Client: What chemical problem does this site pose? The target is a ricin B lectin domain-containing protein from Physalacriaceae.

Target sequence: MSLSRTRTPKLVSGVYRIISEASHSTVRVHQHGKPIVLSHRYELLGVFEQWELTEQEKGGFLIRSMGLTLGQVGAENDIMIINGGNPIAFIVEPLGDGLYTVKAPGDDGLYWNISQPPTRQHPEVHVKLGAGAVDGEFEPTQLWRFERLDDDSGAYF

Starting minibinder: MTKEEKIEDVIEALKKVIEDYKEWYKEILNAAKKSGDVESYFKILEKLTKSFVESVKRILKKLDE

Predicted structure:
């Protein structure tokens, strides 16, 4: 019997859909100047849920949609595409079984998190920075899958 | 869902997609003007436009469900 879990490979630079383990919906940007979201209703295909990840030499990834980079959090730890300023290189760490966490740089222990899965009554849920598990036991609301799109030689739109 | 309700949902979805497309198109054009890297931003506009077309097609297919 195998005693090990399926390994989650180290993430490489590429173009991805980012999928919540809690809801199985994709991370999206719907409106300029608004936080990134998970959505119960989705009508926007393509670039609105496609993220270019570029690994940095100092570690972490710049994460872009439509040529613009995620970087700024508001007073409520919302994550949004910035227009100017300094981008944030998010640390993407494998956890096993195809799951990853996405952590803000520094020592604050803040991770990409949702408060609840989206539903018909609450159809858009912000992806925010929130405290992670103290003992490494992350909740599905802080766990993500990365579906690579560009390893099919640009068969994505 | 009635035919009338389905049509209303499709119209509302189209309005949202059109508005989001217009706002993003404008923002990307502004970025192109500021950067001087016109070719890269035109490629991004092309991808945005393809995404819009595919989104409209998906919304319209809901009338066939």

Consultant: A binder must cover greasy side chains while satisfying the polar loops around them. Here binder helix 1 lays Trp24 against target Phe48, Met66 and Ile81, while helix 2 follows the target loop from Glu43 to Val47. All structures and outcomes here are computed, with nothing measured in a lab.

Client: In the first round, does S51A compromise binding relative to the starting baseline?

Consultant: Yes, it compromises predicted binding. Binder Ser51 hydrogen-bonds to the backbone of target Val47. Alanine lacks that hydroxyl, which may be why no reliable pose emerges.

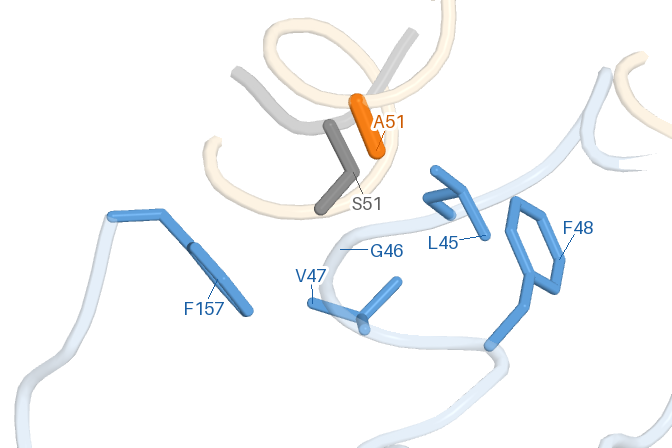
S51A near target Gly46, Val47 and Phe48, with the old side chain gray, the new one orange and the target's residues blue. Here and below, any dashes link polar atoms that lie close in one sampled model; some don't hold up in repeat predictions, and the text doesn't count them.

Client: Any binding penalty from I44F, K47A and E54R?

Consultant: Yes, a predicted penalty. Binder Ile44 rests on target Met66, while the other two only graze the target. Phenylalanine might crowd that methionine, but the new pose is uncertain and no mutation is isolated.

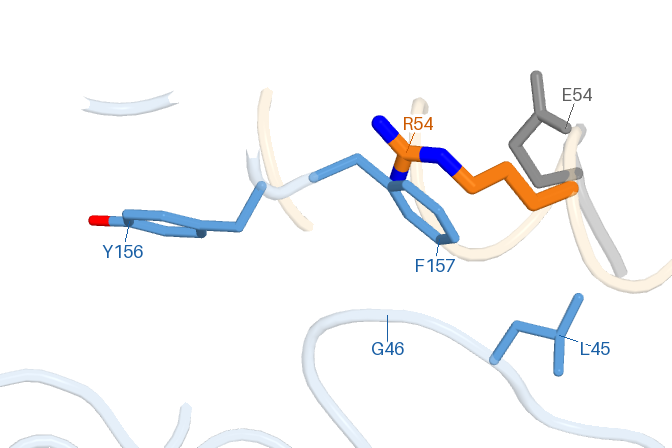
E54R, overlaid on the baseline pose, near target Leu45, Tyr156 and Phe157.

Client: Is I28K harmful or helpful to the complex?

Consultant: Very harmful, as modelled. Binder Ile28 lies against target Met66, and lysine leaves no dependable pose. A charge probably suits that nonpolar spot poorly.

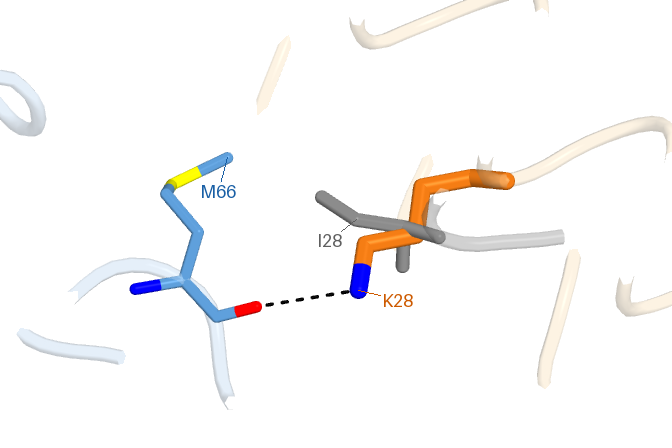
I28K beside target Met66.

Client: What would you anticipate from A13H, K16Q, K34R and S51G?

Consultant: A decline in predicted binding. The first three positions only brush the target, whereas glycine removes the hydroxyl that bonds to target Val47. That loss is a suspect, though the variant's placement is unclear.

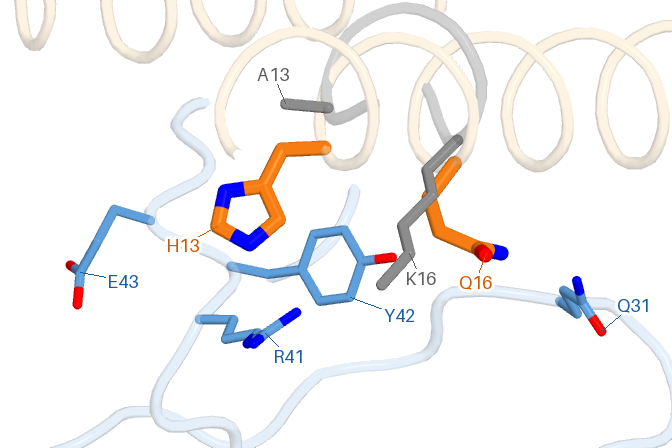
K16Q and A13H near target Arg41, Tyr42 and Glu43.

Client: Is combining K34T, L48Y, S51T and S55L neutral for binding?

Consultant: No, it's predicted to be severely detrimental. Binder Leu48 meets target Phe48, and both serines hydrogen-bond to the target's loop backbone. Larger side chains may not fit there, but no trustworthy pose confirms it.

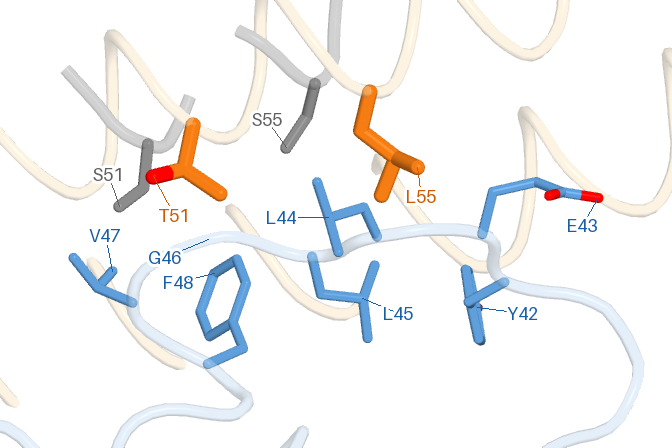
S51T and S55L along the target stretch from Tyr42 to Phe48.

Client: Classify binding after D20T, S51H and E54Y: increased, decreased or unchanged?

Consultant: Decreased, by prediction. Binder His51 keeps the bond to target Val47, binder Tyr54 meets target Phe157, and binder Thr20 adds target Phe48. However, hydrogen bonds from binder Glu27 to target His32 and binder Ser55 to target Leu45 disappear, perhaps outweighing the added packing.

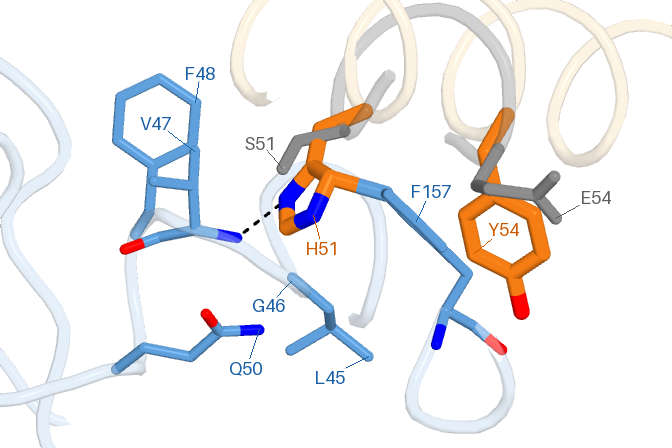
S51H and E54Y near target Gly46, Val47 and Phe157.

Client: Do A13R, W24N, E27L and E54V compromise binding?

Consultant: Yes, the expected loss is large. Binder Trp24 fills a largely hydrophobic pocket and bonds to the backbone of target His30. Small, polar asparagine probably cannot replace it, though with several mutations and no settled pose, that is inference.

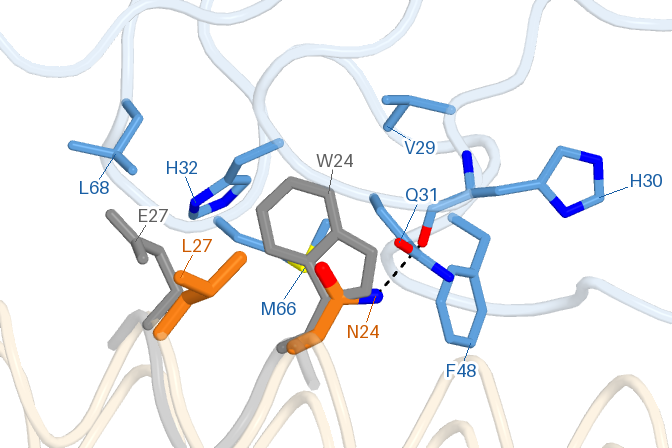
W24N and E27L near target His30, His32, Phe48 and Met66.

Client: Any penalty from D20E, S51I, E54N and R58K?

Consultant: Yes, a heavy predicted one. Isoleucine puts branched bulk where binder Ser51 meets the target backbone, and lysine may disturb binder Arg58's packing against target Tyr42 and Leu45. The new contacts are too uncertain to tell.

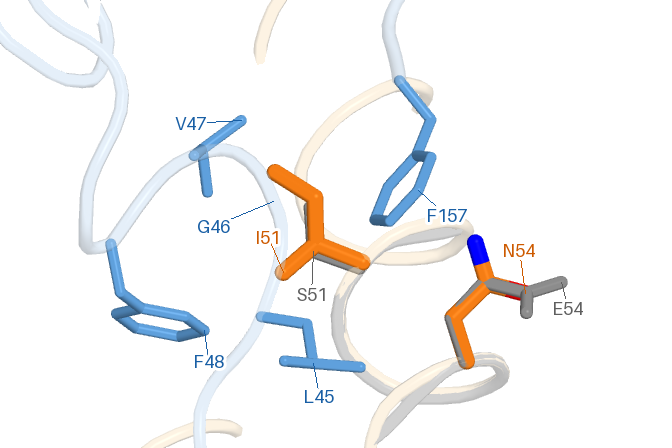
S51I and E54N, overlaid on the baseline pose, near target Leu45, Val47 and Phe48.

Client: Is E54F alone harmful or helpful?

Consultant: Harmful, in the prediction. Binder Glu54 only skims target Leu45 and Phe157, and phenylalanine yields no convincing pose. The contacts don't explain this result.

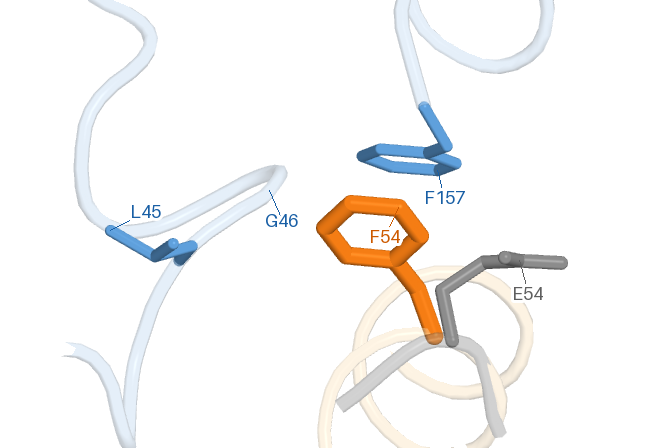
E54F near target Leu45, Gly46 and Phe157.

Client: What outcome would you anticipate for I28F?

Consultant: A decline in modelled binding. The side chain facing target Met66 stays hydrophobic, yet the pose becomes unreliable. Considering lysine's larger loss, both shape and polarity seem to matter.

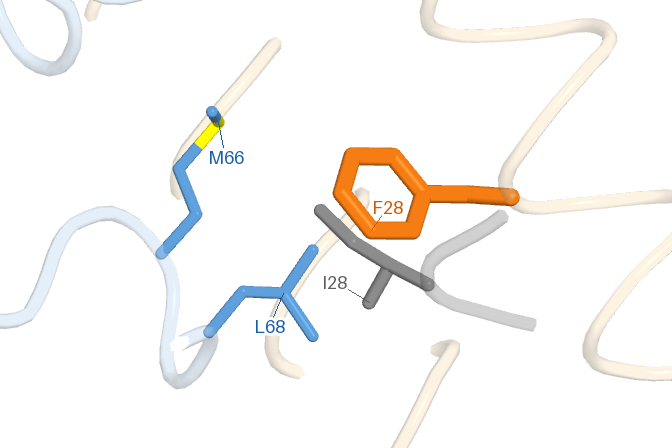
I28F near target Met66 and Leu68.

Client: Is S51G neutral by itself?

Consultant: No, it's computed to be detrimental. Like alanine, glycine has no side chain able to bond to target Val47, and gives no clear pose. This could account for the earlier decline in the round containing S51G. The starting design remains the baseline.

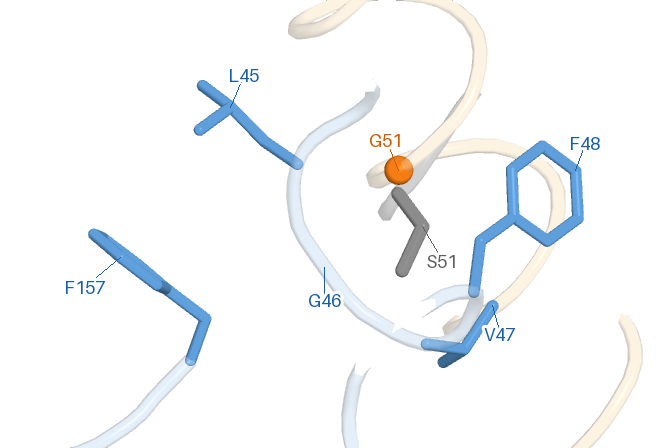
S51G near target Gly46, Val47 and Phe48.

Client: How would you classify binding with D20A, E23N, E27L and K62R?

Consultant: Increased, as predicted, so this becomes the baseline. Binder Leu27 gives up glutamate's hydrogen bonds to target His32 and Asn83, and lies against target His32 and Leu68. Binder position 20 shifts from target Leu44 to Phe48, and binder Asn23 grazes target Gln31. Binder Arg62 loses the salt bridge to target Glu43 and sits near the target's like-charged Arg41. Removing acids around binder Trp24 may help, but no single mutation can take the credit.

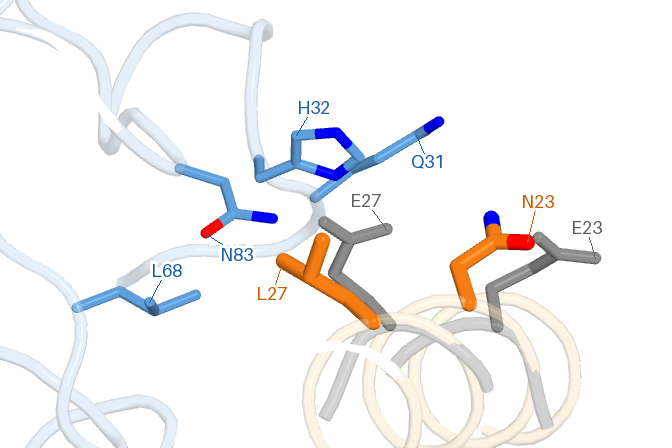
E27L and E23N near target Gln31, His32, Leu68 and Asn83.

Client: Does L48F compromise binding relative to that baseline?

Consultant: Yes, predicted binding falls sharply. Binder Leu48 nestles against target Val47 and Phe48, and phenylalanine leaves the pose unresolved. The space probably cannot hold a rigid ring.

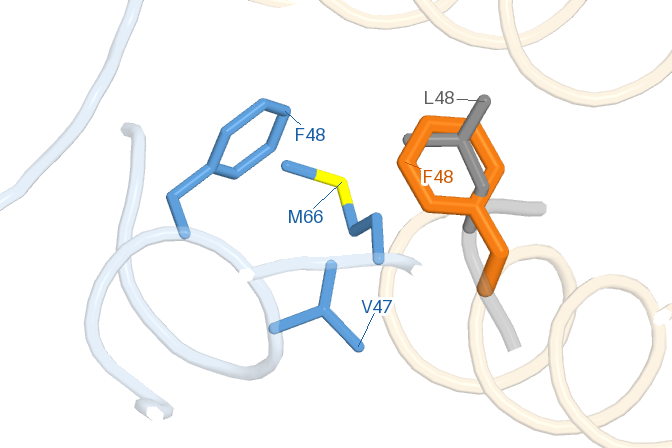
L48F near target Val47, Phe48 and Met66.

Client: Any penalty from I44L?

Consultant: None; it's a predicted bonus, and it is carried forward. Leucine still touches target Met66, but its different branching may let the binder resettle. Binder Asn23 gains a hydrogen bond to target Gln31, and binder Met1 and Ala20 reach target Arg120 and His30, respectively. Meanwhile binder Leu27 leaves target Leu68, and binder Ile28 leaves target Met66.

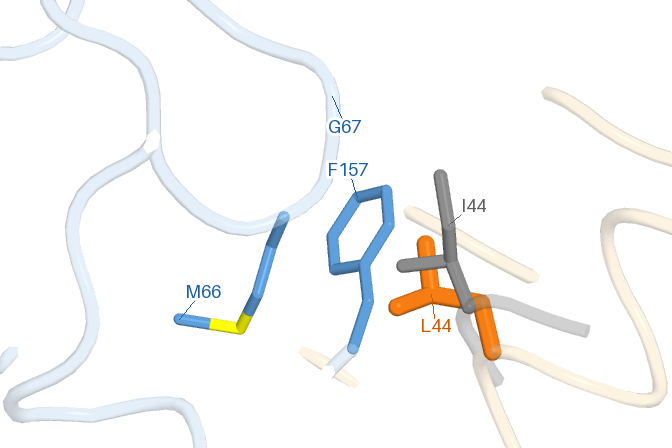
I44L near target Met66, Gly67 and Phe157.

Client: Are A13V, N23M, L44Q and L48N harmful or helpful together?

Consultant: Very harmful, by prediction. Polar amides replace the leucines covering target Met66 and Phe48, and methionine cannot reproduce binder Asn23's bond to target Gln31. Either could explain the lack of a credible pose.

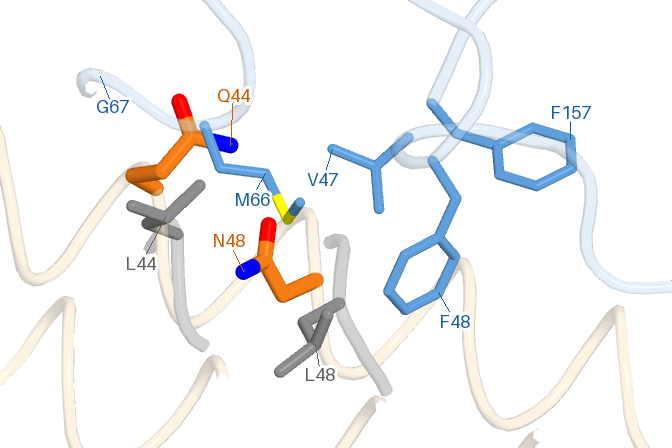
L48N and L44Q near target Val47, Phe48 and Met66.

Client: What would you anticipate from K16R, V17A and A31Q?

Consultant: An improvement in predicted binding, so all three join the baseline. Binder Arg16 keeps lysine's salt bridge to target Glu124 and adds packing against target Tyr42, which binder Asp9 and Glu12 now also contact. Binder Gln31 hydrogen-bonds to target Asn83. These gains apparently outweigh lost packing at binder positions 1, 17 and 59, though the mutations' contributions can't be separated.

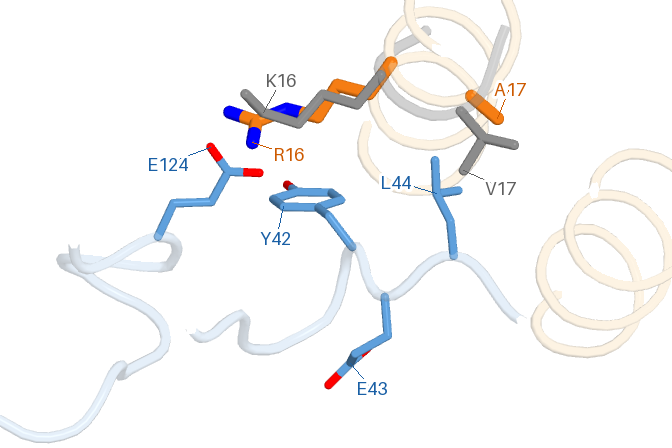
K16R and V17A near target Tyr42, Glu43, Leu44 and Glu124.

Client: Which design comes out best overall?

Consultant: That one, carrying K16R, V17A, D20A, E23N, E27L, A31Q, I44L and K62R. It is predicted to bind far better than the start, with a confidently modelled interface.

Its sequence: MTKEEKIEDVIEALKRAIEAYKNWYKLILNQAKKSGDVESYFKLLEKLTKSFVESVKRILKRLDE

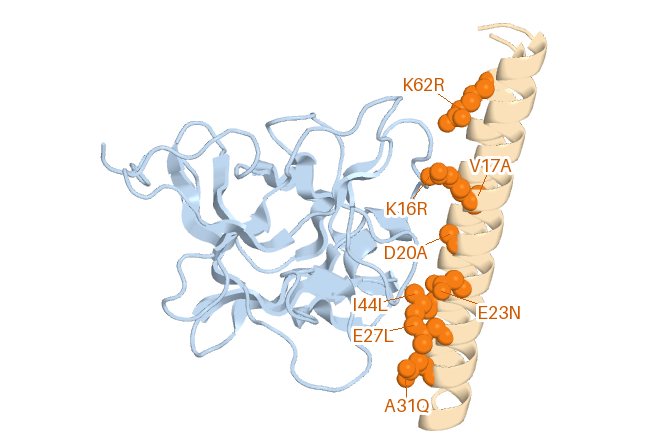
The whole final complex, with the target pale blue, the binder pale orange and side chains that differ from the start as orange spheres.

Client: So what does this target want from a binder?

Consultant: The predictions favor a closely fitted hydrophobic core: binder Trp24 in its pocket, with binder Leu44 and Leu48 covering target Met66 and Phe48. Beside it, they favor small hydrogen-bonding side chains, binder Ser51 and Ser55, against the target's loop backbone.

Around that core, the support comes from grouped mutations. It favors nonpolar Ala20 and Leu27 on the binder, amides at binder positions 23 and 31 for target His32 and Asn83, and binder Arg16 reaching target Tyr42 and Glu124.

On the binder, the predictions argue against lysine at 28, phenylalanine at 28, 48 or 54, and removing the hydroxyl at 51. Less directly, they discourage polar replacements in the core and added bulk at the two serines.